# Fitting a minibinder to a helix-turn-helix protein

The surface this binder covers is a patch of helices and loops where a phenylalanine, several leucines and a few small residues lie near a glutamate and a proline. It belongs to the target, a helix-turn-helix domain-containing protein from Alcaligenaceae.

Target sequence: MDTKPCHEPLLRACHLVGGQAALARLLGVAPSTVNQWVTLVRPIPFERCLGIEAAVAAQVVCEELLPSFNWAALRKRGRARKRRGVAVSELAALDPAHA

Starting minibinder, 94 residues long: SLLEEYIEARKRLYEKLKELLREAAKRGEPITAKEVAAAVPDKYYDYEYRLAKELSKELGVSENELLWAVSAALGQGYSLEEAVERIRRAYRAQ

Folding the sequences together gives this model.
């Protein structure tokens, strides 16, 4: 239907908070700035991606908003396994898929 | 230099956000939009825009390409000096 390309993940974020102007208010930027991101006129700066993700309770994440950025380096959660080269059996003991 | 100022500003924001995320993870609470906004104030865009415009002329690249190059360098984890050198070499090469 929409033949005009747009930033689909950001548009979803806008809808979740009530529109482009609502998102702009939450982020502290002009509504025209959000519209420029939605219409792909300008890329979303990485610092704004974090604000967007937070504003929508991670229903849209930074990895969707700006996929080329190294979010893993920025996020460093602290539950990373310290011995990355440890045997597969240690990963199985953690077994996150069991939830 | 203008390039150093631009990259330094982007890098400060990157490091600030990394610290905030690390602290939020320690508390086990999600970071809020208000916390991000307070840590990354929407400074005078006119100044940053003028820097990008001048750098675009100096380096012979579009402002959008400059933003992407700087953001990519920061995402790769380059130091300020490394990012500056790579961008200058790529665009002001003689």
């Amino acid at each position: 239907m929409d033949t005009k390309p747009c930033h689909e993940p950001l548009l979803r974020a806008c809808h979740l908070v009530g529109g482009q102007a609502a998102l702009a208010r939450l982020l502290g930027v002009a509504p025209s700035t959000v519209n420029q991101w939605v219409t792909l006129v300008r890329p979303i700066p990485f610092e704004r991606c974090l604000g967007i993700e937070a504003a929508v309770a991670a229903q849209v994440v930074c990895e969707e908003l700006l996929p080329s950025f190294n979010w893993a380096a920025l996020r460093k959660r602290g539950r990373a396994r310290k011995r990355r080269g440890v045997a597969v059996s240690e990963l199985a003991a953690l077994d996150p898929a069991h939830a | 230099s203008l390039l150093e100022e631009y990259i330094e500003a982007r890098k400060r924001l990157y490091e600030k956000l990394k610290e905030l995320l690390r602290e939020a993870a320690k508390r086990g609470e999600p970071i809020t939009a208000k916390e991000v906004a307070a840590a990354v104030p929407d400074k005078y865009y006119d100044y940053e825009y003028r820097l990008a415009k001048e750098l675009s002329k100096e380096l012979g690249v579009s402002e959008n390409e400059l933003l992407w190059a700087v953001s990519a360098a920061l995402g790769q984890g380059y130091s300020l000096e490394e990012a500056v050198e790579r961008i200058r070499r790529a665009y002001r090469a003689q």

Every structure and binding effect here is computed, not measured. Each candidate adds mutations to the working design, meaning the best binder so far, and is compared with it.

## Candidate 1

What follows from V to E at position 36, in the binder's second helix, with P to L at position 41, in a loop?

The pair comes out far behind in the prediction. V36 rests against target L50 and G51, while P41 only grazes target R48. The candidate cannot be placed reliably on the target, so its contacts are unknown. A charge on that nonpolar patch may be costly, but losing the proline could also disturb the loop.

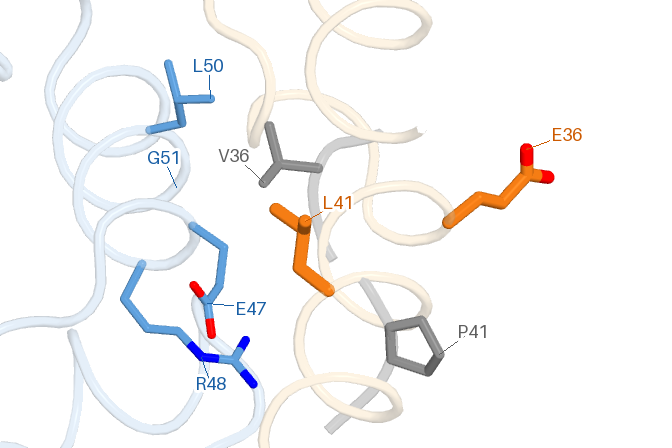
V to E at position 36 and P to L at position 41, laid onto the earlier pose, with old side chains gray, new ones orange and target E47, R48, L50 and G51 blue. Each close-up shows one of several predicted models, with close polar atoms joined by dashes; a bond that most other predictions lack is treated as absent in the text.

## Candidate 2

How does the first helix take L to V at position 21?

This candidate scores below the working design. Valine keeps leucine's contacts with target L50 and L74 and adds R75, but the binder shifts and its L67 leaves target P43. The shorter side chain may maintain its packing at the expense of the fit elsewhere.

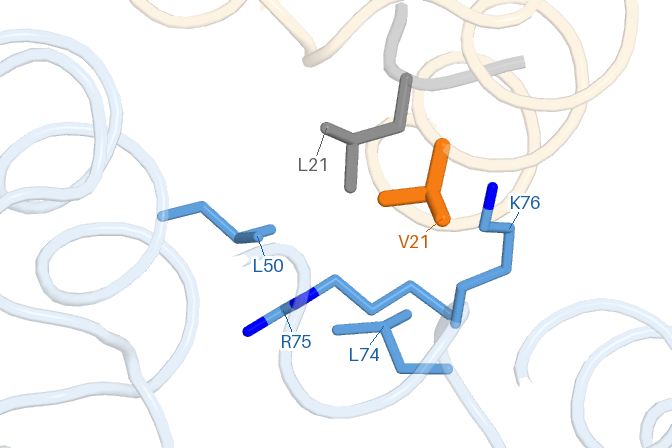
L to V at position 21, with target L50, L74, R75 and K76.

## Candidate 3

What about combining K to N at position 18, V to K at position 40 and N to E at position 64?

Together they are predicted to diminish binding sharply. In the working design, K18 in the first helix meets target L74, loop residue V40 meets target E47, and N64 in the fourth helix meets target P43. No dependable binding arrangement emerges afterward. Each mutation alters charge at the interface, and none can be blamed alone.

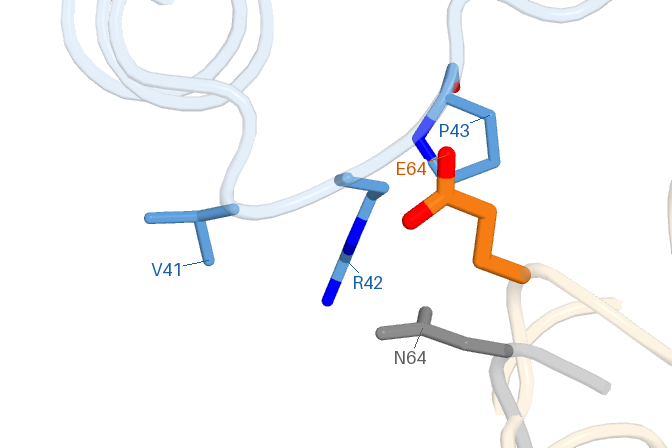
N to E at position 64, laid onto the earlier pose beside target V41, R42 and P43.

## Candidate 4

Where do K to R at position 18, V to Y at position 36 and Y to E at position 49 lead?

The candidate comes out ahead in the prediction and becomes the working design. Y36 covers target L50 and G51 as valine does, but also lies against target E47 and hydrogen-bonds to its backbone. Tyrosine may suit this spot because it pairs a nonpolar ring with a polar tip.

R18 hydrogen-bonds to the backbone of target G78, and E49 in the third helix has no lasting partner. The binder also shifts, bringing its P30 onto target A58 and its Y45 onto target R48. This comparison cannot divide the credit among the mutations.

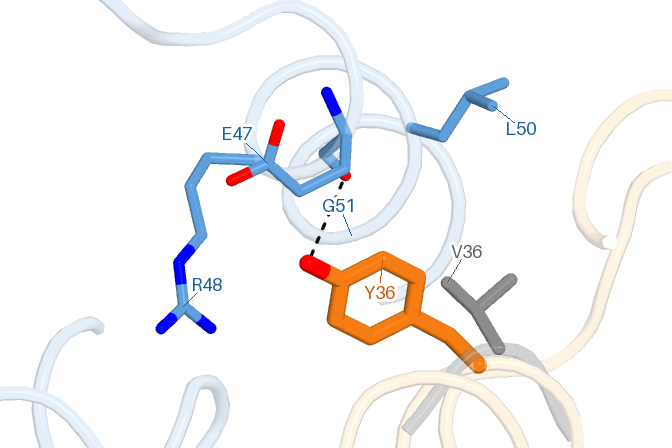
V to Y at position 36, with the old binder laid onto the new pose near target E47, R48, L50 and G51.

## Candidate 5

How do Y to H at position 14, A to R at position 33 and E to F at position 63 fare together?

They score below the working design. In the first helix, Y14 nestles among target F46, F69 and L74. Histidine keeps only F46 of these, though it hydrogen-bonds to target E47. R33 reaches target L26, A54 and A55, and F63 leans on target R42, but the binder moves and its L17 loses target F46. The lost hydrophobic packing may outweigh the additions.

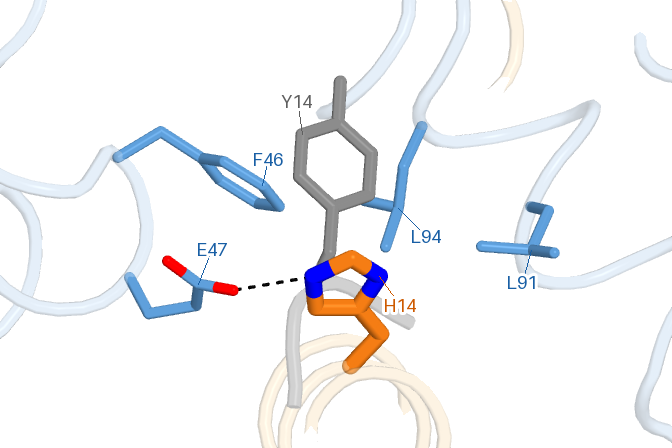
Y to H at position 14, with the old binder laid onto the new pose near target F46, E47, L91 and L94.

## Candidate 6

What does Y to K at position 36 do alone?

It is predicted to diminish binding greatly. Tyrosine spans target E47, L50 and G51, whereas the lysine candidate finds no convincing placement. Although lysine could in principle pair with E47, the result suggests that this largely nonpolar spot tolerates charge poorly, which also fits candidate 1.

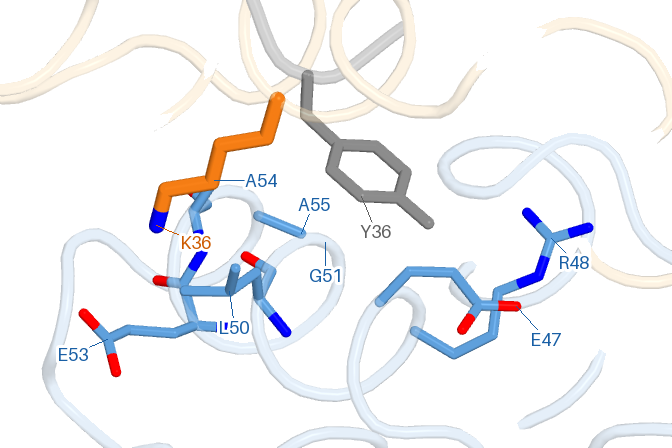
Y to K at position 36, laid onto the earlier pose near target residues including E47, L50, G51 and A54.

## Candidate 7

In the fourth helix, what comes of L to A at position 67?

The candidate falls far behind in the prediction. L67 sits against target P45 in the working design, but alanine holds no stable contact and the binder shifts. A methyl group is probably too short to reach this target loop.

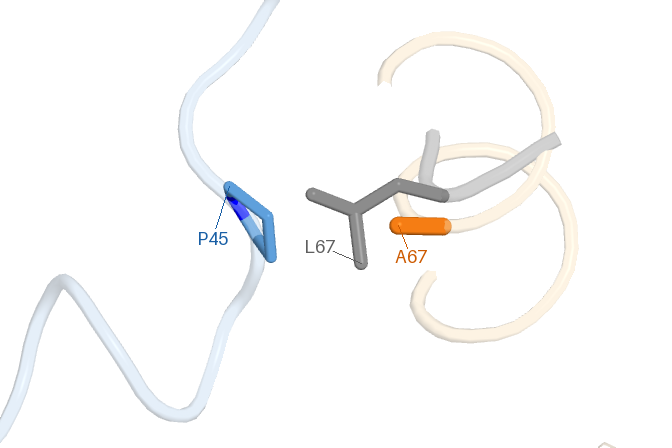
L to A at position 67, with the old binder laid onto the new pose beside target P45.

## Candidate 8

What happens with R to M at position 10, E to K at position 63 and Q to F at position 76?

This set scores far below the working design. R10 forms a salt bridge with target E47, while E63 brushes target R42 and Q76 brushes target R83 and R84. Methionine cannot form that bridge, and lysine might repel R42, but with no trustworthy model of the new complex the cause stays open.

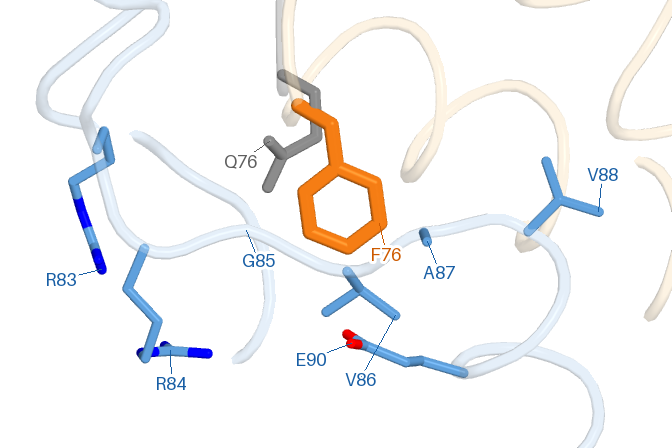
Q to F at position 76, laid onto the earlier pose near target R83 through V88 and E90.

## Candidate 9

How does L to Q at position 13, in the first helix, turn out?

The mutation is predicted to diminish binding strongly. Both side chains touch target E47, yet the binder moves, separating its Y14 from target F69, its L21 from target R75 and its Y45 from target R48. Other contacts form, but leucine may seat the helix in a way that polar glutamine cannot.

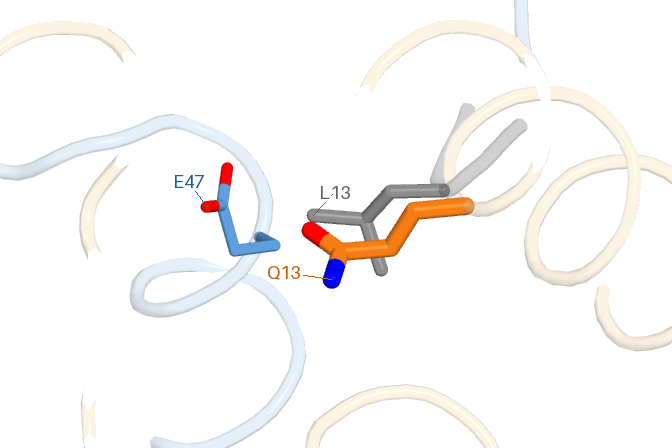
L to Q at position 13, with target E47.

## Candidate 10

What is the effect of D to E at position 42, in a binder loop?

The candidate scores above the working design and replaces it. Aspartate skims target L27 and G28, and glutamate, one carbon longer with the same charge, skims only G28. Binder N64 also loses contact with target R42. These contacts do not explain the gain.

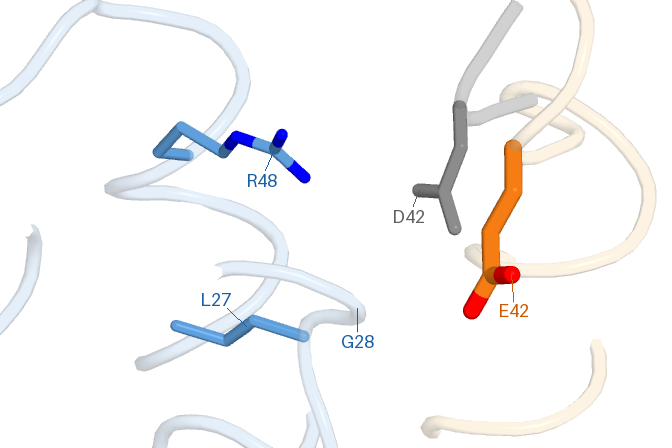
D to E at position 42, with target L27, G28 and R48.

## Candidate 11

What if Y to V at position 36 restores the starting residue?

The reversal comes out behind in the prediction, so tyrosine stays. Valine still covers target L50 and G51 but loses the packing and backbone hydrogen bond at target E47, even as binder V40 picks up contacts with target E47 and R48. This isolates a benefit of tyrosine, probably its longer reach and its hydroxyl group.

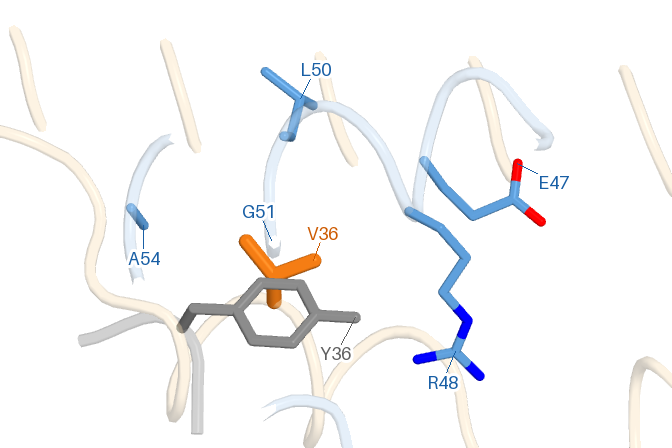
Y to V at position 36, with target E47, R48, L50, G51 and A54.

## Candidate 12

How does the binder respond to Y to I at position 47, in its third helix, and A to E at position 72, in its fourth?

The pair is predicted to boost binding, and both mutations are carried forward. Neither position holds a steady target contact before or after. The binder resettles so that its E63 forms a salt bridge with target R42, and its N64 and L67 lie against the same arginine. Among the contacts given up is the bridge from binder R10 to target E47. The benefit appears indirect and cannot be assigned to either mutation.

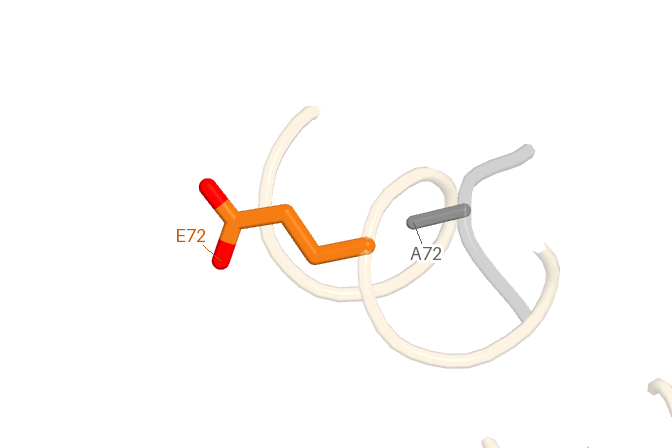
A to E at position 72, with the old binder laid onto the new pose and no target residue close enough to draw.

## Candidate 13

Back in the first helix, what does L to M at position 17 bring?

It scores far below the working design. Methionine touches the same target residues as leucine: F46, E47 and L50. The binder shifts, however, and its L13 leaves target E47 while its N64 leaves target R42. Leucine's branched shape may fit better than a flexible chain, though the contacts hardly account for so large a drop.

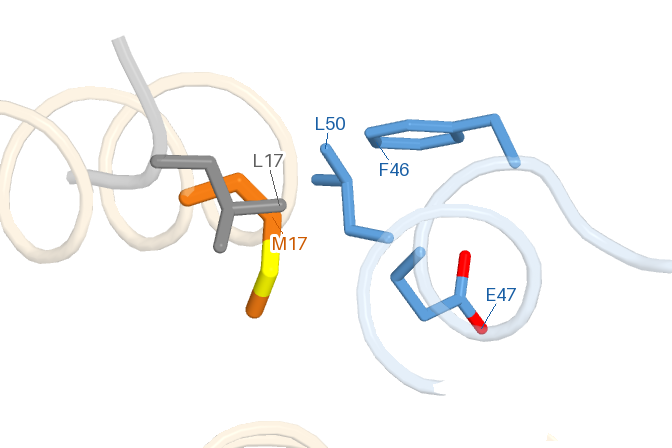
L to M at position 17, with target F46, E47 and L50.

## Candidate 14

What results from L to K at position 21, E to Q at position 63 and L to N at position 67?

The prediction puts this candidate far behind. K21 abandons leucine's contacts with target L50 and L74, Q63 loses the salt bridge to target R42, and N67 only grazes target R42 and P43, where leucine sits snugly. Any of these could contribute, and candidates 2 and 7 also favor keeping the leucines.

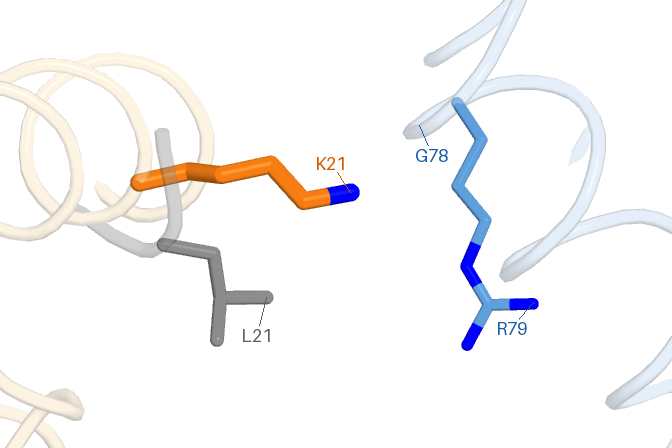
L to K at position 21, with the old binder laid onto the new pose near target G78 and R79.

## Candidate 15

Where does I to A at position 7, early in the first helix, land?

It comes out ahead in the prediction and joins the working design. Isoleucine has no consistent target partner, alanine lightly touches target A99, and binder N64 loses its packing against target R42. A smaller side chain might leave room for the target's tail, but so faint a contact is weak evidence.

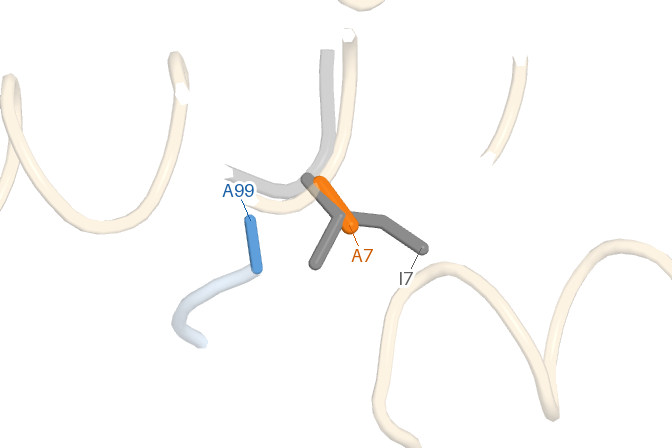
I to A at position 7, with the old binder laid onto the new pose beside target A99.

## Candidate 16

What does S to N at position 71, in the fourth helix, do?

It scores about level with the working design, which keeps its serine. Both small polar residues rest on target P43. A new hydrogen bond from binder R18 to the backbone of target A73 brings no clear advantage.

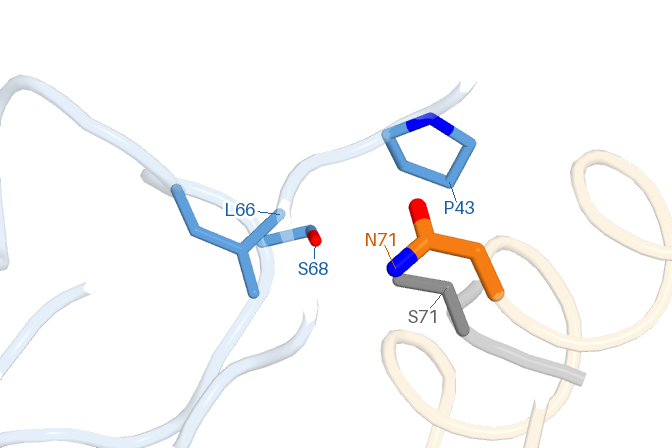
S to N at position 71, with target P43, L66 and S68.

## The final design

The best design overall is candidate 15, which scores far above the start and has a confidently modelled interface. Its mutations leave it with A7, R18, Y36, E42, I47, E49 and E72.

Final sequence: SLLEEYAEARKRLYEKLRELLREAAKRGEPITAKEYAAAVPEKYYDIEERLAKELSKELGVSENELLWAVSEALGQGYSLEEAVERIRRAYRAQ

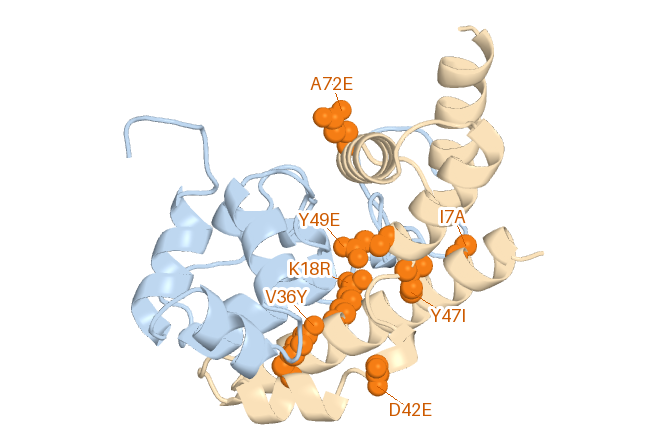
The whole final complex, with the target pale blue, the binder pale orange and side chains that differ from the start as orange spheres.

## What this target wants from a binder

The predictions favor a hydrophobic face on the binder's first helix, with L13, Y14, L17 and L21 covering target F46, E47, L50, F69 and L74. Each of those leucines scores above its single replacement, while Y14 is tested only alongside other mutations. At position 36 they favor tyrosine, which covers target L50 and G51 and hydrogen-bonds to the backbone of target E47.

Along the target loop from L40 to P43, the final model places large hydrophobic side chains, binder L67 and W68, with room for serine or asparagine at position 71. Acidic residues meet the nearby arginines: binder E49 and E63 pair with target R42, and binder D46 with target R48, though no candidate isolates these bridges. Positions with little direct contact can also improve predicted binding, for less clear reasons.

The predictions argue against a charge at position 36, a polar residue at position 13, and shorter side chains at positions 21 and 67. They also counsel care with conservative swaps on the hydrophobic face, where even methionine in place of L17 comes out far behind.